# Side-chain swaps in a minibinder against FliS

A single tryptophan, the only one in the target sequence, lay among the helices of the binding site on FliS, a flagellar secretion chaperone from Opitutaceae. The starting design, a 77-residue minibinder, met this site with three helices and a long loop.

Target sequence: MNHAHEFARIYQAQAVLTTNPGNLVLMLYDGATRFINQAIDADSESDETVRIQRMHTYIVKAQNILIELRANLDFNAGGDYARDLDRLYDYYIRRLMQANLQKSTEPLNEVIGLLGQLRSGWAEMLLKQSANEPVCSVA

Starting binder: MTLQEQFKALMDAIEEEGDGATELALKAVKVIAEYLREKGGDPESYFRFSEESRESVEELLEDYLEDLDEDEDEDED

Folding the sequences together gives this model.
């Protein structure tokens, strides 16, 4: 019964290659959030070596998503607000590093909350943009 | 006080306070969100993804999708 998974994964891969930047950012936020949650879940591992390695793995995956977001900021078009996003992502990356060094979930929960608020604002912006613009037929 | 001055002050305060500045960080995110709403929210004004960048994103999300796939293999047969 992995037929639906394989089709969904192919469809999501195609969406990554073709979707608009607004939706792509949402997908990246969701991916980072999932990896941070997996790092939190890893804290319940009883084997210390496994726990440390799994927390590290998922924290780094979340950090890599944030690094990718930073790499794709357009400072010319977005100006100071793109730089503000960059500073915010840097804060998230540093908090994740603190969690990894301490093997502590408190900074992970903080970043999830902050990322969720950022995601909500971004999604709301996209919805308002769609509602305020006239619907144009495909040229 | 401009939105940029507000954000700068909030981020400076976060750095001064250190850990546990979640409320200040939330305010900073709301400042950015307010600007985005006022300007009309064109995501291409803030991000530019090349074909190479989209391949990198696909790779990052592939690991995410692989994790989802592993969770569901428990129900095979």
């Amino acid at each position: 019964m992995n037929h639906a998974h394989e089709f969904a994964r192919i469809y999501q891969a195609q969406a990554v290659l073709t979707t608009n930047p607004g939706n792509l950012v949402l997908m990246l936020y969701d991916g980072a959030t999932r990896f941070i949650n997996q790092a939190i879940d890893a804290d319940s591992e009883s084997d210390e070596t496994v726990r440390i390695q799994r927390m590290h793995t998922y924290i780094v995956k979340a950090q890599n998503i944030l690094i990718e977001l930073r790499a794709n900021l357009d400072f010319n078009a977005g100006g100071d607000y793109a730089r503000d996003l960059d500073r915010l992502y840097d804060y998230y990356i540093r908090r994740l590093m603190q969690a990894n060094l301490q093997k502590s979930t408190e900074p992970l929960n903080e970043v999830i909350g902050l990322l969720g608020q950022l995601r909500s604002g971004w999604a709301e912006m996209l919805l308002k943009q769609s509602a305020n613009e006239p619907v144009c037929s495909v040229a | 006080m401009t939105l940029q001055e507000q954000f700068k002050a909030l981020m400076d305060a976060i750095e001064e306070e250190g850990d546990g500045a979640t409320e200040l960080a939330l305010k900073a995110v709301k400042v950015i969100a307010e600007y985005l709403r006022e300007k009309g929210g064109d995501p291409e004004s803030y991000f530019r993804f090349s074909e190479e960048s989209r391949e990198s994103v696909e790779e990052l999300l592939e690991d995410y999708l692989e994790d989802l796939d592993e969770d569901e293999d428990e129900d095979e047969d």

All structures and outcomes described here were model predictions, and none was tested by experiment. Each variant was made from, and compared with, the best design so far, called the baseline. Swaps were carried forward only when they improved on it.

## 1. L36M/S45Y

L36M/S45Y was predicted to leave affinity about the same. In binder helix 2, Met36 kept leucine's contacts with target Trp122 and Met125 and also reached Leu85, Leu118 and Gly121. In the binder's loop, Tyr45 preserved serine's backbone hydrogen bond to target Gly78, which required no particular side chain.

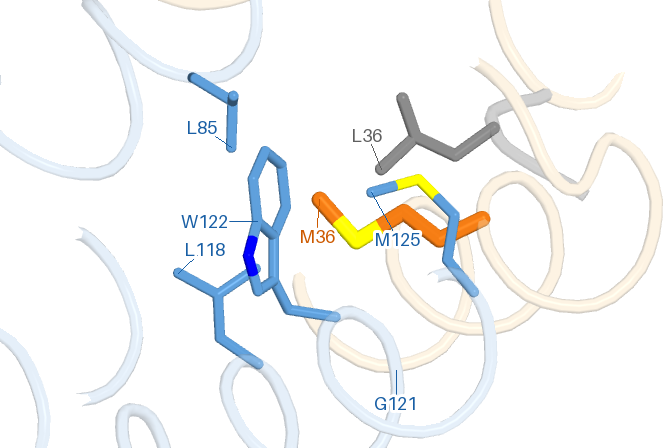
L36M is shown with the old side chain gray, the new one orange, and target Leu85, Leu118, Gly121, Trp122 and Met125 blue. Only one of the repeated predictions is pictured each time, with dashes for its possible hydrogen bonds; some don't hold up in repeat predictions, and the text doesn't count them.

## 2. A33E

No real change in affinity was expected from A33E, in helix 2. Alanine had only grazed target Gly121. Glutamate lay against target Gln117, while binder Pro43 lost contact with target Trp122.

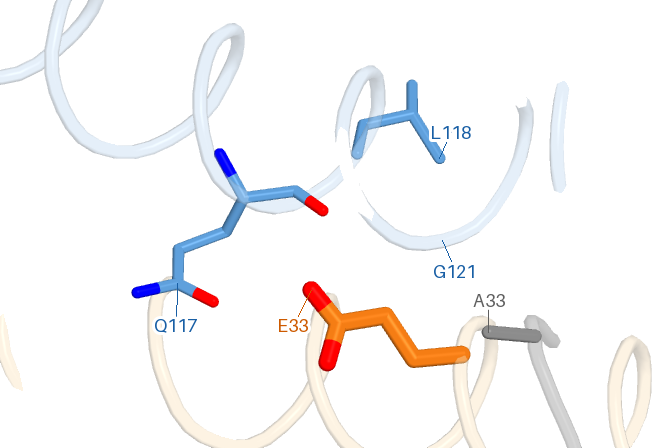
A33E is shown beside target Gln117, Leu118 and Gly121.

## 3. V57A/L68M

The helix 3 swaps V57A/L68M were predicted neither to stabilize nor to destabilize the complex. Valine had nestled against target Val16, Leu24, Leu28 and Glu68, which alanine scarcely reached. Binder Met68 brushed target Arg34, whereas leucine had no consistent partner. The contacts did not explain why the lost packing was tolerated.

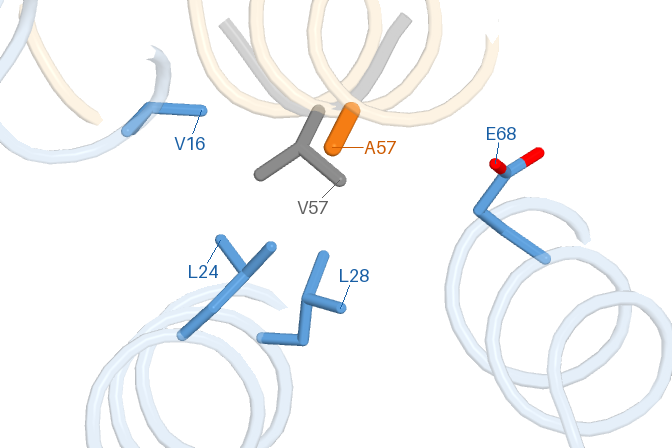
V57A appears among target Val16, Leu24, Leu28 and Glu68.

## 4. Y46I/R54Y

With Y46I/R54Y, expected affinity held steady. The binder's loop residue Ile46 retained the backbone bond to target Asp74 and contact with Trp122, but lost Tyr81. In binder helix 3, Tyr54 kept arginine's hydrogen bond to the target backbone at Thr19, though not at Val16.

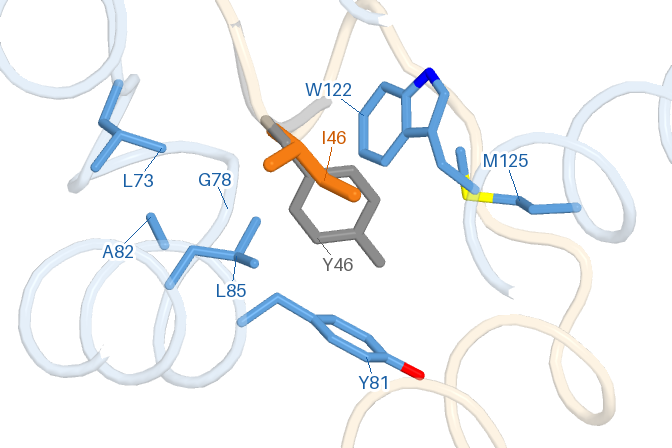
Y46I is drawn near target Tyr81, Leu85, Trp122 and Met125.

## 5. Y35M

Y35M was predicted to stabilize the complex and became the baseline. Both side chains at this helix 2 position rested against target Tyr81, so the contacts alone did not explain the gain. Flexible methionine may have fitted that ring more comfortably.

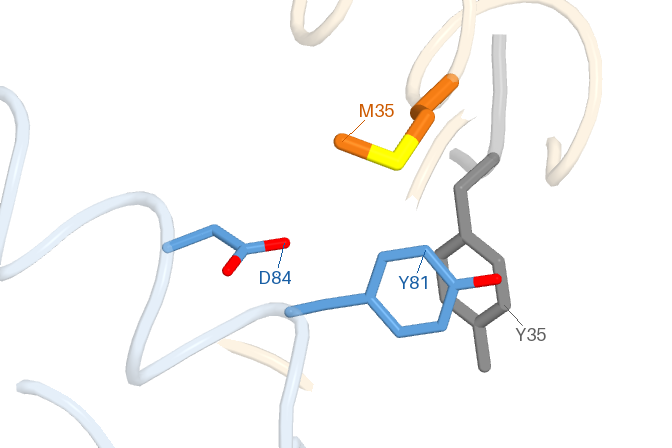
Y35M is shown next to target Tyr81 and Asp84.

## 6. R54A/D67A

Trimming helix 3 with R54A/D67A had little effect on predicted stability. Binder Ala54 gave up arginine's hydrogen bonds to the target backbone but touched Val16 and Leu17. Binder Ala67 settled against target Arg34, which aspartate had only skimmed. The arginine's bonds seemed dispensable in this combination.

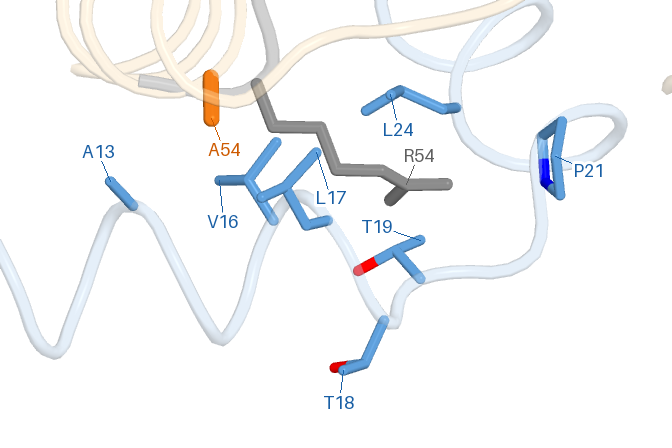
R54A appears with target Val16, Leu17, Thr19 and Leu24.

## 7. Q4H/L60K

Q4H/L60K was expected to enhance affinity, and both swaps joined the baseline. In binder helix 1, His4 hydrogen-bonded to target Asp84, as glutamine had, and packed against it in place of Tyr81. In helix 3, Lys60 kept leucine's contacts with target Asn64, Ile65 and Glu68 and added a salt bridge to Glu68. Lysine's hydrocarbon stem and charged tip suited that mixed surface, but this variant could not separate the two swaps.

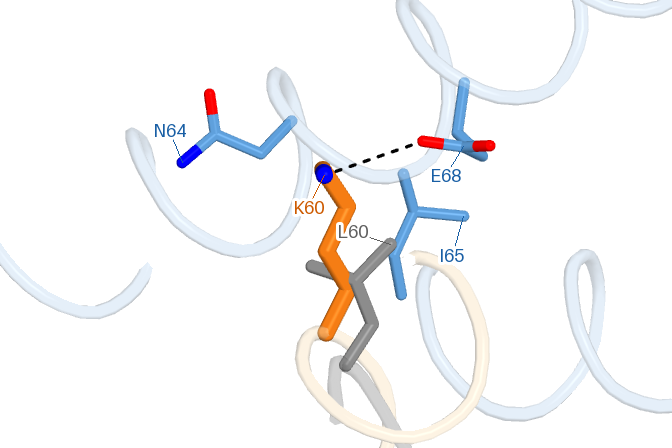
L60K is drawn beside target Asn64, Ile65 and Glu68.

## 8. I32R

I32R was predicted to destabilize the complex severely and was dropped. From helix 2, isoleucine had pressed against target Asp84, Leu85 and Leu88. Arginine exchanged Leu85 for Tyr81 and formed no salt bridge with Asp84. The likely cost was an unpaired charge beside hydrophobic residues.

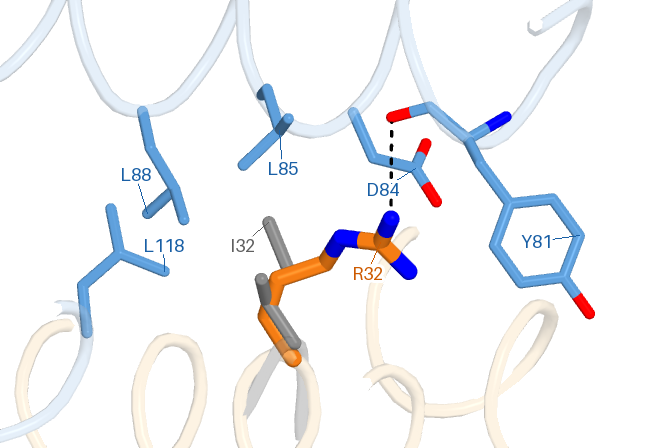
I32R is shown among target Tyr81, Asp84, Leu85, Leu88 and Leu118.

## 9. H4Y

H4Y was expected to reduce affinity sharply, so histidine stayed. Tyrosine still touched target Asp80 but lost both the packing and the hydrogen bond with Asp84. The longer side chain probably could not place its hydroxyl where histidine had offered a ring nitrogen.

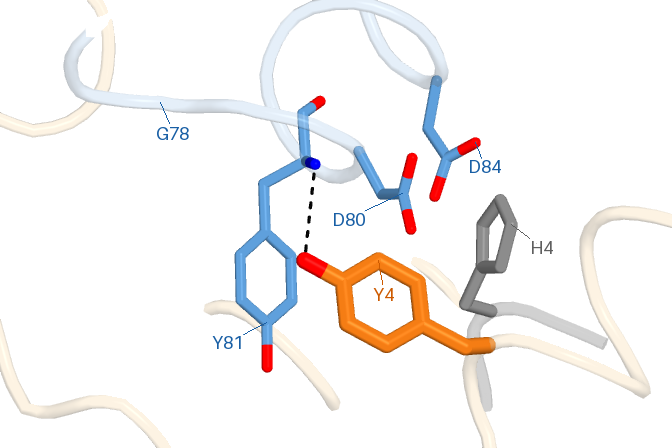
H4Y appears near target Gly78, Asp80, Tyr81 and Asp84.

## 10. D63W

Predicted stability hardly moved with D63W, in helix 3. Aspartate had contacted target Phe35 and formed a salt bridge with Lys61, whereas tryptophan lay against target Gln12. Neighboring binder Tyr64 also lost some packing. The new contact may have offset these losses.

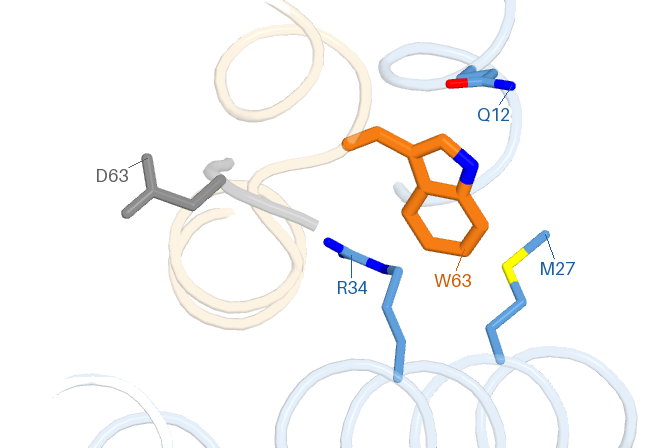
D63W is shown with target Gln12, Met27 and Arg34, the old binder superimposed on the new pose.

## 11. I14V

I14V was expected to be neutral for affinity. The shorter helix 1 side chain still reached target Tyr91, suggesting that isoleucine's extra carbon added little.

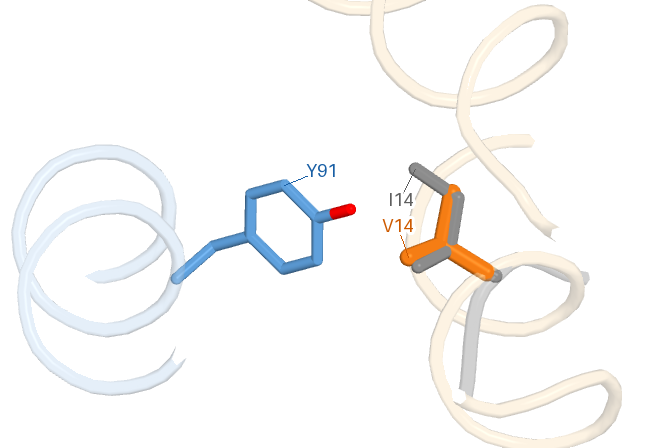
I14V is drawn beside target Tyr91.

## 12. A33R/M35Y

The helix 2 pair A33R/M35Y left predicted affinity near the baseline's. Unlike alanine, binder Arg33 engaged the target closely, hydrogen-bonding to Gln117 and forming a salt bridge with Glu124. The restored binder Tyr35 stayed against target Tyr81 and hydrogen-bonded to Asp84. Since methionine had earlier outperformed tyrosine, opposing effects may have canceled, but A33R was not tried alone.

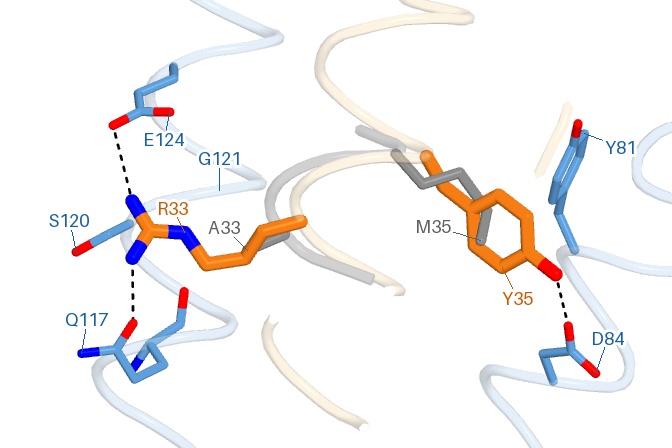
A33R/M35Y appears with target Tyr81, Asp84, Gln117, Gly121 and Glu124.

## 13. V29I/E55T

V29I/E55T was predicted to destabilize the complex and was discarded. In binder helix 2, Ile29 kept valine's contacts with target Leu88, Leu114 and Gln117 but lost Leu118. In helix 3, position 55 only grazed target Leu17 with either residue. A poorer fit of isoleucine was plausible, although neither swap was isolated.

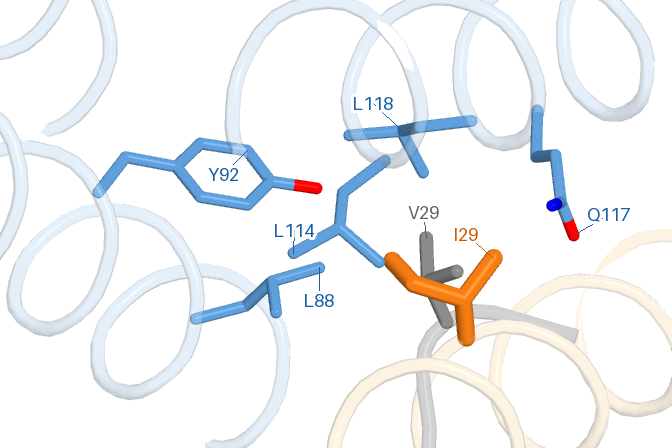
V29I is shown among target Leu88, Tyr92, Leu114, Gln117 and Leu118.

## 14. R37Y

Affinity was expected to remain much the same after R37Y, in helix 2. Tyrosine surrendered the salt bridge to target Glu124 but kept a backbone hydrogen bond to Lys128 and leaned on that lysine, apparently an even trade.

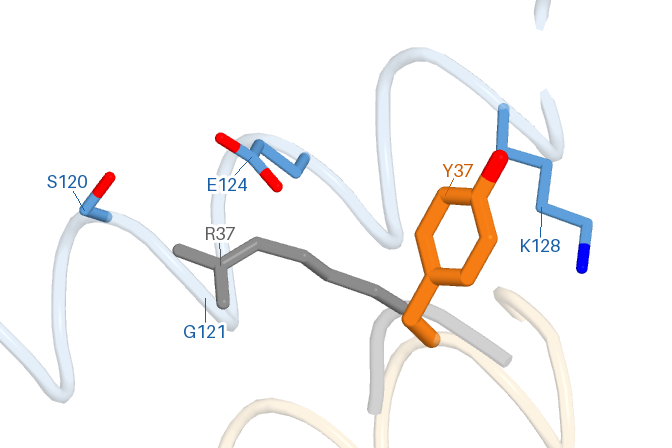
R37Y is drawn near target Ser120, Gly121, Glu124 and Lys128.

## 15. L36F

L36F was expected to enhance affinity and entered the baseline. Leucine had touched target Gly121, Trp122 and Met125, and phenylalanine extended from helix 2 to Leu85 and Leu118 as well. Methionine had reached the same residues in L36M/S45Y without benefit. The rigid ring's shape, perhaps filling the space beside the glycine, therefore seemed to matter more than reach alone.

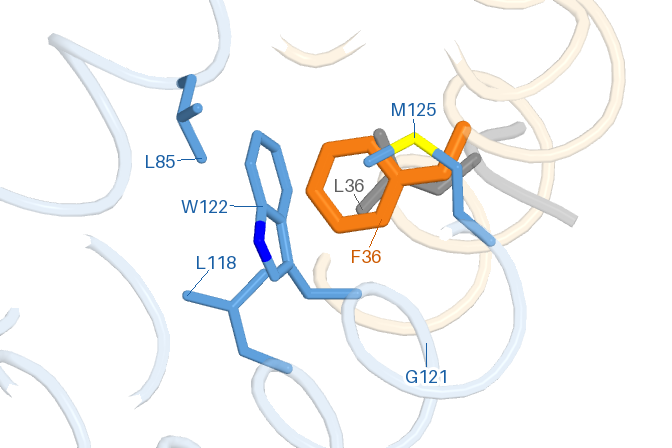
L36F appears among target Leu85, Leu118, Gly121, Trp122 and Met125.

## 16. M11L

M11L, in helix 1, was predicted to destabilize the complex, so methionine was retained. It had spanned target Arg87 and Tyr91, while leucine kept Arg87 but left Tyr91 for Asp84 and Leu88. Binder Val29 also lost contact with target Leu88, suggesting that the branched side chain disturbed nearby packing.

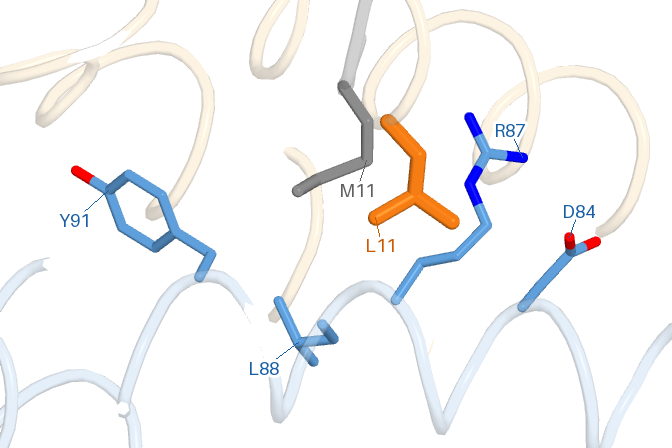
M11L is shown with target Asp84, Arg87, Leu88 and Tyr91.

## 17. H4Q

The reversion H4Q was expected to reduce affinity and was not kept. Glutamine now only brushed target Asp80, Tyr81 and Asp84, lacking the hydrogen bond it had made in the starting design. Because binder Lys60 remained, this variant indicated that histidine helped in its own right, at least in this background.

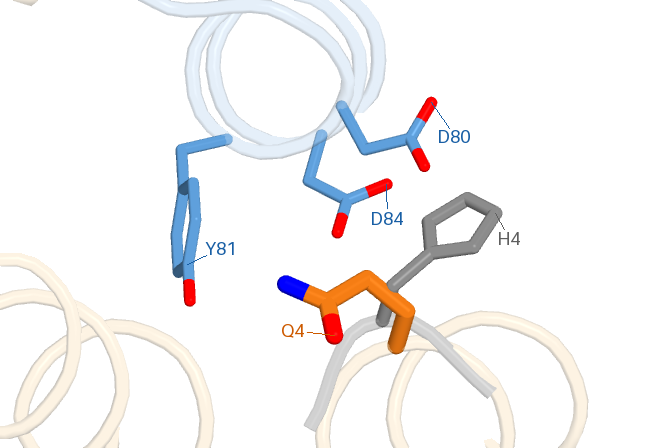
H4Q is drawn beside target Asp80, Tyr81 and Asp84.

## The final design and what FliS favored

The best design was variant 15, carrying Q4H/Y35M/L36F/L60K. Together, these swaps were predicted to stabilize the complex greatly relative to the start, and the interface was modeled with confidence.

Final binder: MTLHEQFKALMDAIEEEGDGATELALKAVKVIAEMFREKGGDPESYFRFSEESRESVEEKLEDYLEDLDEDEDEDED

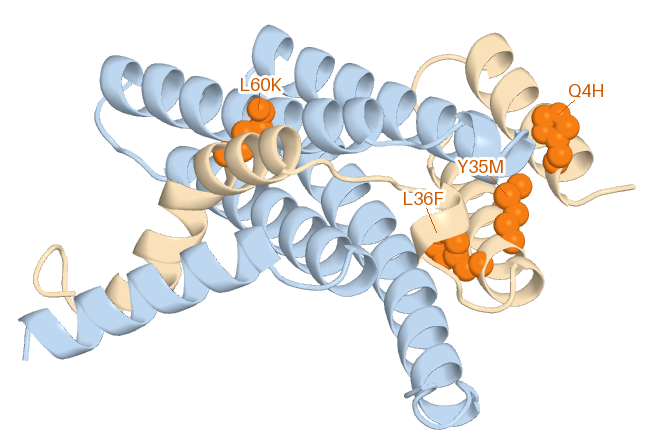
The whole final complex is shown with the target pale blue, the binder pale orange, and the side chains changed by Q4H/Y35M/L36F/L60K as orange spheres.

The predictions favored a closely fitted hydrophobic face on binder helix 2: Val29 and Ile32 against the target's leucines, flexible Met35 against target Tyr81, and aromatic Phe36 beside target Trp122. On helix 1, they favored His4 hydrogen-bonding to target Asp84 and unbranched Met11 lying across target Arg87 and Tyr91. On helix 3, Lys60 complemented target Glu68, though its separate contribution remained unknown.

The binder's loop supplied backbone hydrogen bonds and set Phe47 and Phe49 against a largely hydrophobic surface. Neither phenylalanine was swapped, so their importance was inferred from contacts alone. Binder positions 14, 33, 37, 54 and 63 were among those that tolerated the swaps tried.

The predictions argued most strongly against arginine at binder position 32 and tyrosine at 4, and also against glutamine at 4, leucine at 11 and the V29I/E55T pair. Overall, they favored side chains whose shape and polarity matched the surface from target Asp84 to Trp122, and extra contacts alone did not guarantee a gain.